The target is ribosome-binding factor A from Anaeromyxobacter, a protein that helps the small ribosomal subunit mature. The site is a charged loop and the helices beside it, and the binder is an antibody Fv.

Target sequence: MSTHSRPARVAEEFRHGLADVIARGLKDPRVTGFITVTGAKMSPDLKEVTAYVSIHAEDAERERTLEGLKAASTFLQREVARSLRLRHTPHLRFVYDESVARGDRIERLLKEAREKDSHGES

Starting design: VH: QVQLVQSGAEVKKPGASVKVSCKASGYISDDSPAHWVRQAPGQGLEWMGYIVPSTDLTKYHQNFKDRVTMTRDTSISTAYMELSRLRSDDTAVYYCARTRDDDTENLSFAYWGQGTTVTVSS VL: DIVMSQSPSSLSASVGDRVTITCKSSQSLLYSIINKYVLAWYQQKPGKSPKLLIYWASTRESGVPDRFSGSGSGTDFTLTISSLQPEDFATYYCQQYDSGFTFGQGTKLEIK

Predicted complex (target, then binder):
Amino acid sequence: MSTHSRPARVAEEFRHGLADVIARGLKDPRVTGFITVTGAKMSPDLKEVTAYVSIHAEDAERERTLEGLKAASTFLQREVARSLRLRHTPHLRFVYDESVARGDRIERLLKEAREKDSHGES
Amino acid sequence: QVQLVQSGAEVKKPGASVKVSCKASGYISDDSPAHWVRQAPGQGLEWMGYIVPSTDLTKYHQNFKDRVTMTRDTSISTAYMELSRLRSDDTAVYYCARTRDDDTENLSFAYWGQGTTVTVSS
Amino acid sequence: DIVMSQSPSSLSASVGDRVTITCKSSQSLLYSIINKYVLAWYQQKPGKSPKLLIYWASTRESGVPDRFSGSGSGTDFTLTISSLQPEDFATYYCQQYDSGFTFGQGTKLEIK
């Protein structure tokens, strides 16, 4: 007996399918950063899906990659829904997942502090 | 409806530079790449590179990357291609072309300028 | 670069003829997300800029007569004109738009 709701199961299938489509490569030249789909949430009626993404790139590349993903929302929702054979295509929106970027920034700040201490600077 | 109007013919000496403009009218998004293609007399079409006006993202063909600069002014819907250190074999018609903006995955060249003849002679 | 090879380089035909032009790419042009091929065909008349005819290998651009059709898969593609009209005498180019946007060398279609 499953304890997972149907929206939660469909959200995880959507996340996996979305990650697969993105990994095969969009043609839009704005999409160049390394993209990770870190999560998805599905509305109870299965009509809305929010995808959480992280993009490993410098700021300008990250910003244009995210804009390219948002512009591709209609394309991506259609292709993922088709591959999963969903009865209805959910409306896809993207939210940037700051948690990966925070981890990288903290690591960089710690490295800089170590380097200052090793050089004897105050 | 979308029209691309290019600057007029140019006559240059070897070693000079030329800058060709391409002004878009009608509804075309600055997210649509602006491509540059040249055609030497009696020859085929040669892709030179593109710029995405909204992001300033450029990509140049290897044969031109050391001599070509593509820029834009989005306030007047105009893309530019500058080719430096001209040689006699740069004599060609230079075209701008734009992709359709209703499908970011379709990178075929839906719109073309009228062409700009550049003649390089000693 | 993906190399695009067209054949023939030129051909002569009469109004009403069925003509075919072929194009080969040095690697597959499959876009696996949509199972379509990233190939276009253009028409260029003397003194004029190219005009898009076909994209995704087989999709006709709006306003292009239905006597123009594209087909093919993988690395092998054709443009067919089912009943040649006087305004169809031109040079035809295939183009890949997967990587580097390279064109075939062109096929000149002349009236016999």

Binder residues carry H: for the heavy chain or L: for the light, and target residues have no prefix. Numbering is sequential along each chain. The target loop runs from G25 to R30, and the helices contribute V21, R24, R64, A71, A72, F75, E79 and R82. All structures and binding effects here are computed, not measured. Each step is compared with the best design so far, called the reference.

What is the expected affinity change for L to F at position H:107 with I to L at position L:33? A large decrease. In the reference, H:L107 lies against K27, and L:I33 sits among V21, R24, F75 and E79. Both changes keep hydrophobic character, so shape may matter, but the variant cannot be placed reliably on the target.

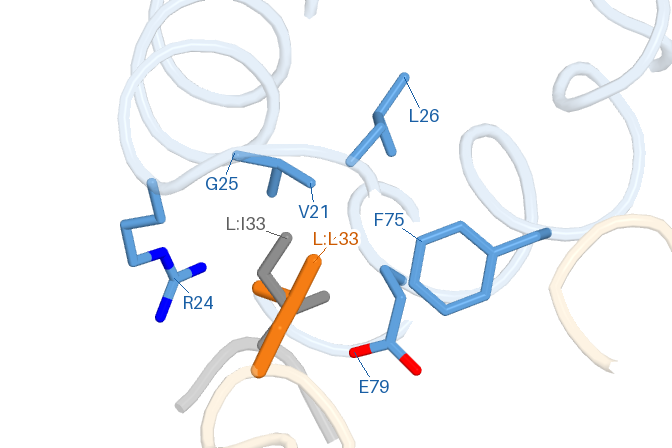
I to L at position L:33 near V21, R24, F75 and E79, with the old side chain gray, the new one orange and target residues blue. Each close-up shows one of several predicted models, with close polar atoms joined by dashes; only those that persist from model to model count as bonds in the text.

How does binding shift, if at all, with Y to F at position H:50 and E to V at position H:105? It is predicted to shift far downward. H:Y50 touches P29, while H:E105 hydrogen-bonds to the backbone of K27 and D28. Valine's side chain cannot make those bonds, a plausible cost, though no dependable structure confirms it.

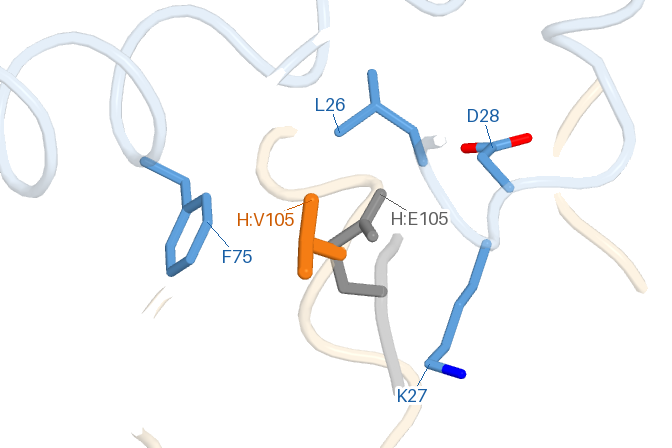
E to V at position H:105, beside L26, K27, D28 and F75.

Keep or cut E to Y at position H:105 with I to W at position L:33? Cut; modelled binding worsens greatly. Both original residues touch F75. Larger rings may crowd that area, but where they would settle is uncertain.

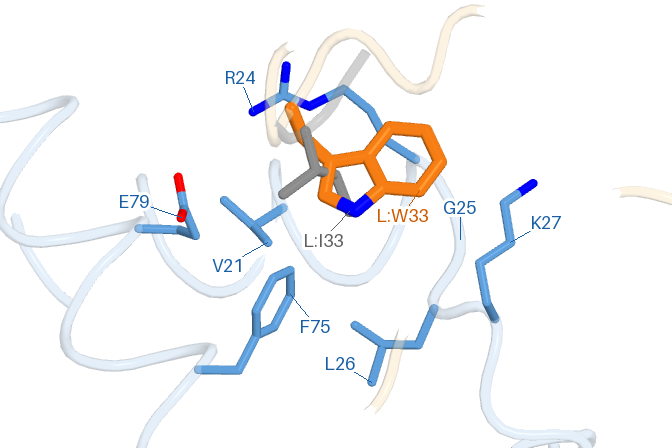
I to W at position L:33, overlaid on the reference pose near V21, R24 and F75.

Is affinity lost or gained with L to N at position H:57 and Y to F at position L:31? Much is predicted to be lost. H:L57 rests on P29 and R64, and L:Y31 on K27 and F75. One change makes a nonpolar contact polar and the other removes a hydroxyl. With the new geometry unresolved, either could be responsible.

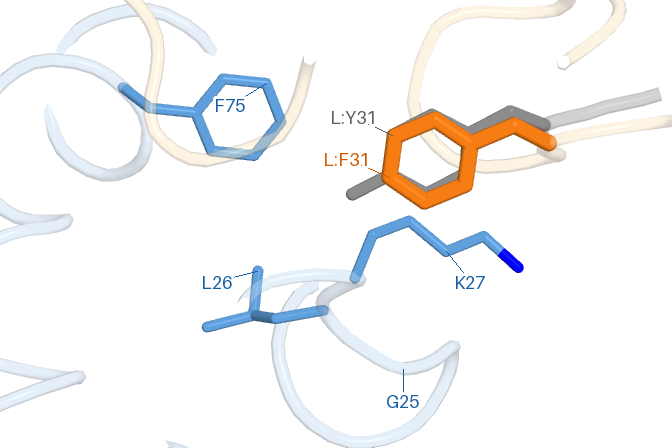
Y to F at position L:31, beside K27 and F75.

Does P to Y at position H:33 with Y to L at position L:31 raise, lower or preserve binding? It sharply lowers predicted binding, leaving no trustworthy pose. Tyrosine may be too large where H:P33 meets P29, and leucine may cover K27 and F75 less well than a ring.

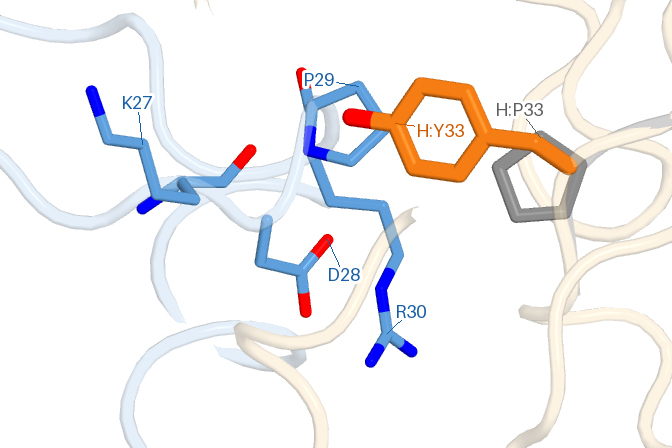
P to Y at position H:33, overlaid on the reference pose near P29 and R30.

Does the variant with P to G at position H:33 and I to T at position L:34 bind more tightly than the reference? Yes, in the prediction, and it becomes the reference. Glycine gives up the P29 contact, threonine keeps F75 but leaves E79, and the backbone of L:I33 loses a hydrogen bond to R82. These losses do not explain the gain, though removing a hydrophobic group from beside charged E79 may help.

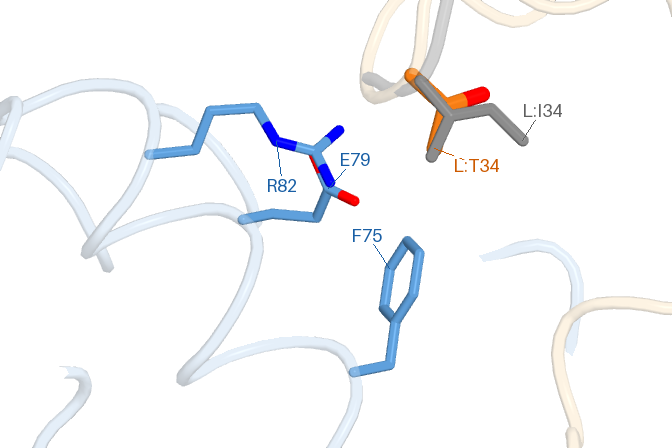
I to T at position L:34, beside F75, E79 and R82.

What affinity change is expected from E to Q at position H:105 with S to R at position L:32? An increase, so both carry forward. Glutamine keeps the packing on L26, K27 and F75 and the bond to K27's backbone, but drops the bond to D28. Arginine retains a backbone hydrogen bond to R24 and adds packing there, while L:I33 reaches L26 and regains its R82 bond. The benefit may come from added packing or from less negative charge near D28.

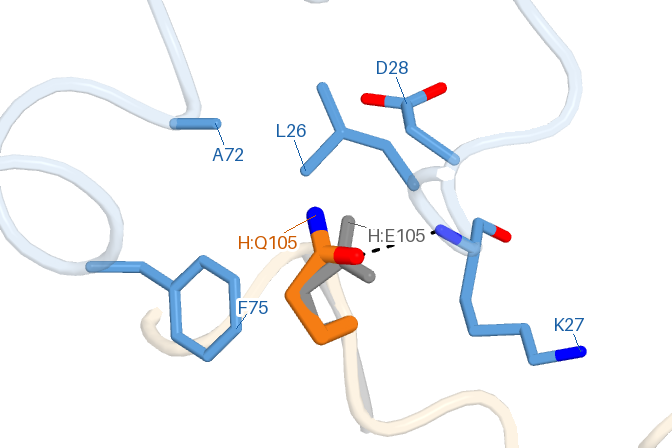
E to Q at position H:105, beside L26, K27, D28 and F75.

Which way, if any, does binding shift with L to D at position H:57 and T to S at position H:104? Steeply downward, by computation. The variant's placement is unclear, but aspartate probably covers P29 poorly, even with R64 nearby, and serine offers D28 less surface than threonine.

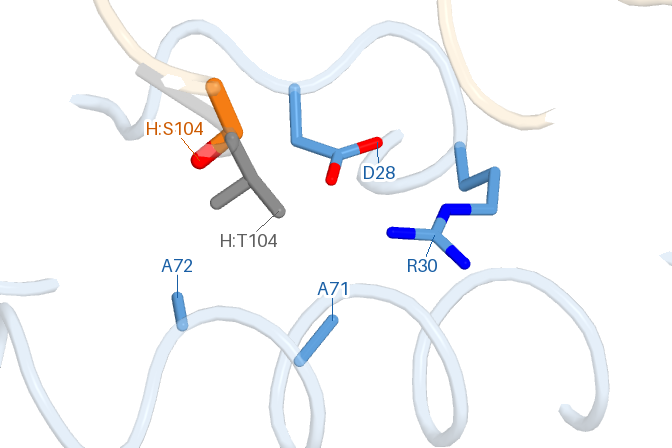
T to S at position H:104, beside D28 and A71.

What is the call on T to Y at position H:104 with V to A at position L:38: keep, cut or indifferent? Keep; predicted binding improves, making this the reference. Threonine only touched D28, whereas tyrosine also reaches A71, and its backbone hydrogen-bonds to D28's. H:Q105 regains its D28 bond and stops packing against K27, which L:W56 now meets. Position L:38 only grazes K27 either way, so tyrosine is the more visible explanation, though its effect is not isolated.

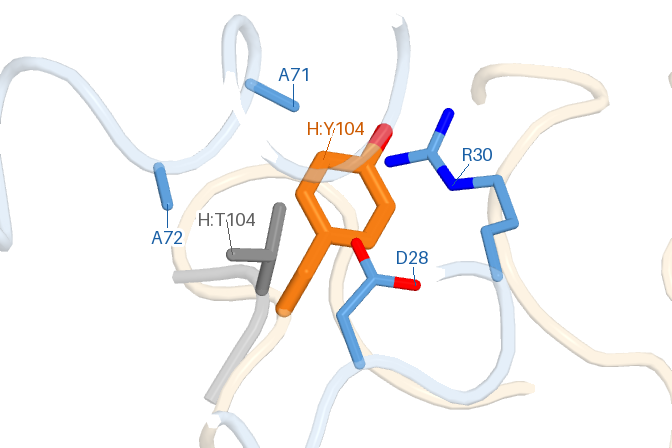
T to Y at position H:104, beside D28, R30 and A71.

Does the design gain or lose affinity with Q to R at position H:105 and Y to P at position L:31? It loses heavily in the model, and no reliable arrangement emerges. Arginine may fit poorly where glutamine bonds to the loop backbone, and proline removes the aromatic ring from K27 and F75.

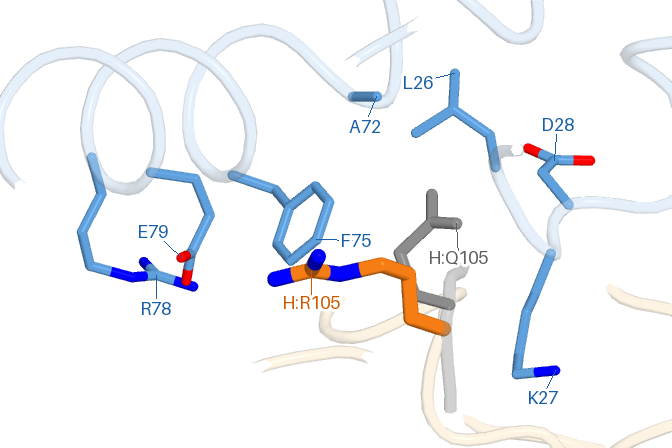
Q to R at position H:105, overlaid on the reference pose near K27, D28 and F75.

Is binding raised, lowered or preserved by Y to P at position H:104 with L to H at position H:107? Greatly lowered, the prediction says. Proline removes the ring that reaches A71, and histidine puts a more polar group where leucine meets K27. The new contacts are too uncertain to tell these costs apart.

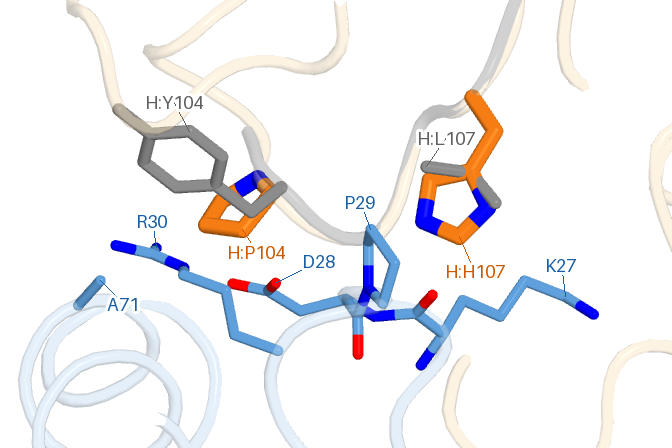
Y to P at position H:104 and L to H at position H:107, overlaid on the reference pose near K27, D28 and A71.

Is binding tighter with Y to P at position H:104 and T to I at position L:34? No, it is computed to be much weaker. Proline still touches D28 but loses the backbone bond and A71. Isoleucine restores contact with E79, while L:R32 stops packing on R24 and L:I33 leaves L26. Both binder loops may therefore share the cost.

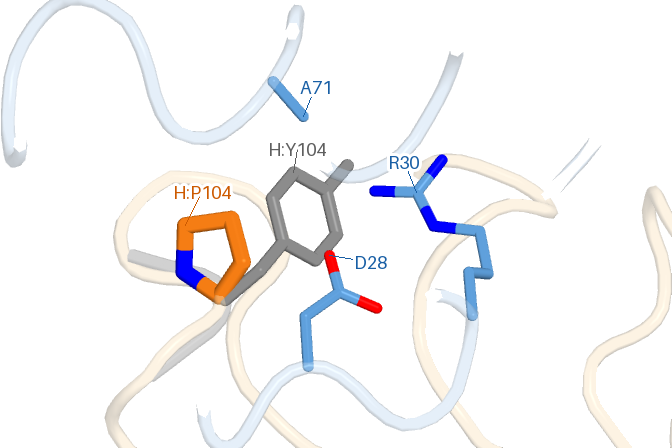
Y to P at position H:104, beside D28, R30 and A71.

What happens to expected affinity with Y to F at position L:31 and T to L at position L:34? It falls a long way. Phenylalanine keeps K27 but loses F75, leucine touches E79 as well as F75, and H:Y104 loses its D28 hydrogen bond. Light-chain changes seem able to disturb how the heavy chain sits.

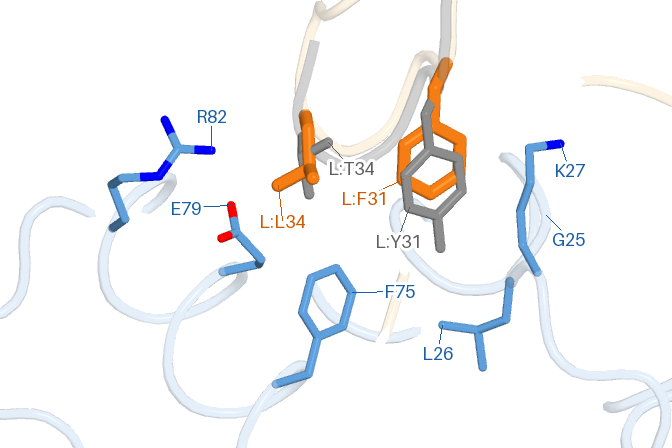
Y to F at position L:31 and T to L at position L:34, beside K27, F75 and E79.

Does binding shift with D to R at position H:31 and Y to A at position H:104? It shifts far downward in the model. Arginine still touches R30, but replaces a salt bridge with two neighboring positive charges. Alanine touches D28 yet loses the hydrogen bond and A71. Since alanine has an ordinary backbone, tyrosine's ring may be what positions that bond.

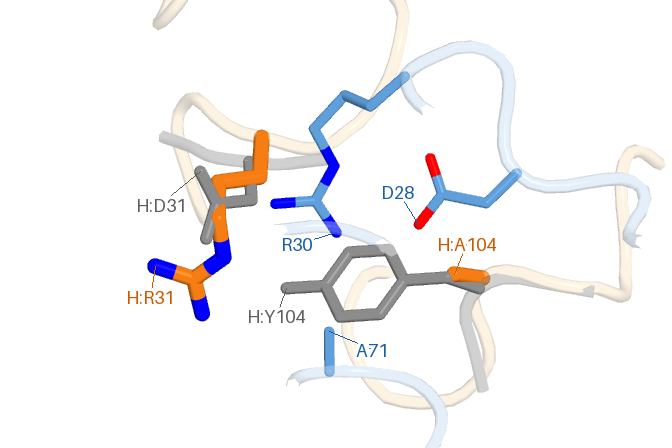
Y to A at position H:104 and D to R at position H:31, beside D28, R30 and A71.

Would you keep or cut Y to T at position H:104 with I to V at position L:33? Cut; predicted binding worsens, though less severely. Threonine again touches D28 without the bond or A71. Valine holds V21, F75 and E79 but loses R24, L26 and the R82 bond, suggesting that it underfills this spot.

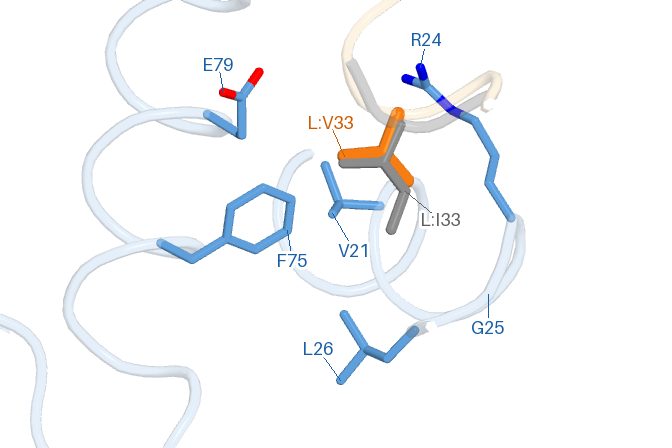
I to V at position L:33, beside V21, R24, L26, F75 and E79.

Do L to Y at position H:57 and L to F at position H:107 bring a loss or a gain in affinity? A large predicted loss. The leucines lie against P29 and R64, and against K27, respectively. Rigid rings may not fit there, though the variant has no settled position to inspect.

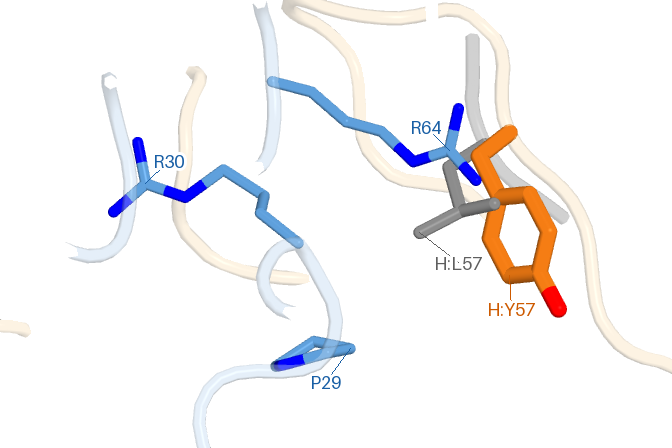
L to Y at position H:57, overlaid on the reference pose near P29, R30 and R64.

Does Y to K at position L:31 with R to S at position L:32 raise, lower or preserve binding? It lowers modelled binding greatly, and the complex becomes ill defined. Lysine may be repelled by K27 where tyrosine lay against it, and serine probably surrenders the packing on R24.

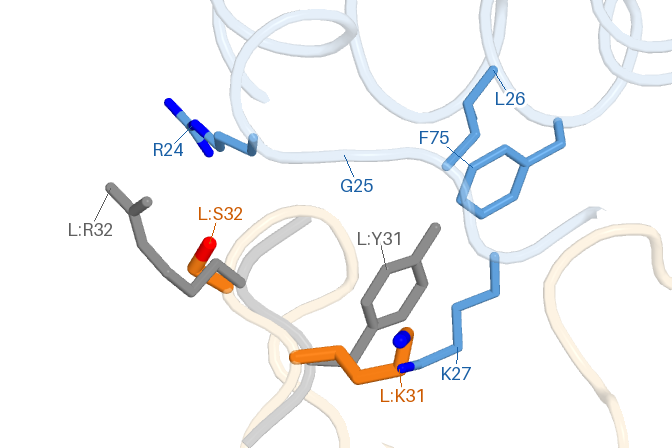
Y to K at position L:31 and R to S at position L:32, overlaid on the reference pose near R24, K27 and F75.

The best design is the standing reference, predicted to bind far better than the start. It carries P to G at position H:33, T to Y at position H:104, E to Q at position H:105, S to R at position L:32, I to T at position L:34 and V to A at position L:38.

Final design: VH: QVQLVQSGAEVKKPGASVKVSCKASGYISDDSGAHWVRQAPGQGLEWMGYIVPSTDLTKYHQNFKDRVTMTRDTSISTAYMELSRLRSDDTAVYYCARTRDDDYQNLSFAYWGQGTTVTVSS VL: DIVMSQSPSSLSASVGDRVTITCKSSQSLLYRITNKYALAWYQQKPGKSPKLLIYWASTRESGVPDRFSGSGSGTDFTLTISSLQPEDFATYYCQQYDSGFTFGQGTKLEIK

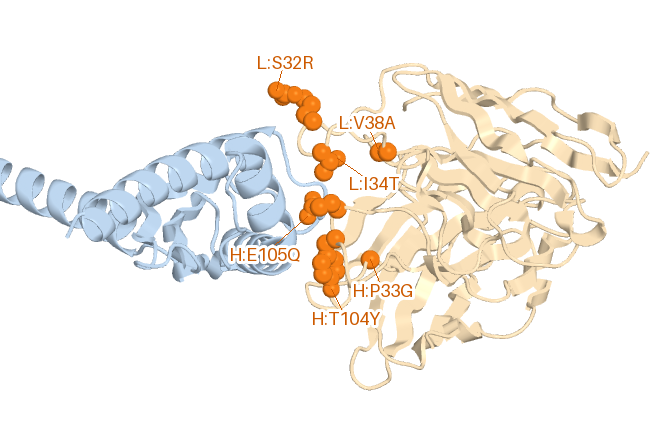
The whole final complex, with the target pale blue, the binder pale orange and side chains that differ from the start as orange spheres.

Because changes come in pairs, the preference at any one position is an inference. Along the target loop, the predictions favor hydrogen bonds to the backbone, from a tyrosine at H:104 that also reaches A71 and a neutral glutamine at H:105. They favor acids opposite the loop's positive charges, with H:D31 facing R30 and the untested L:D98 facing K27. Around F75 they favor tyrosine at L:31, isoleucine at L:33 and a small polar threonine at L:34, with L:R32 against R24 and leucines at H:57 and H:107 flanking the loop. They disfavor positive charge at H:31, H:105 or L:31, aromatic rings at H:57, H:107 or L:33, and replacing the tyrosine at either H:104 or L:31.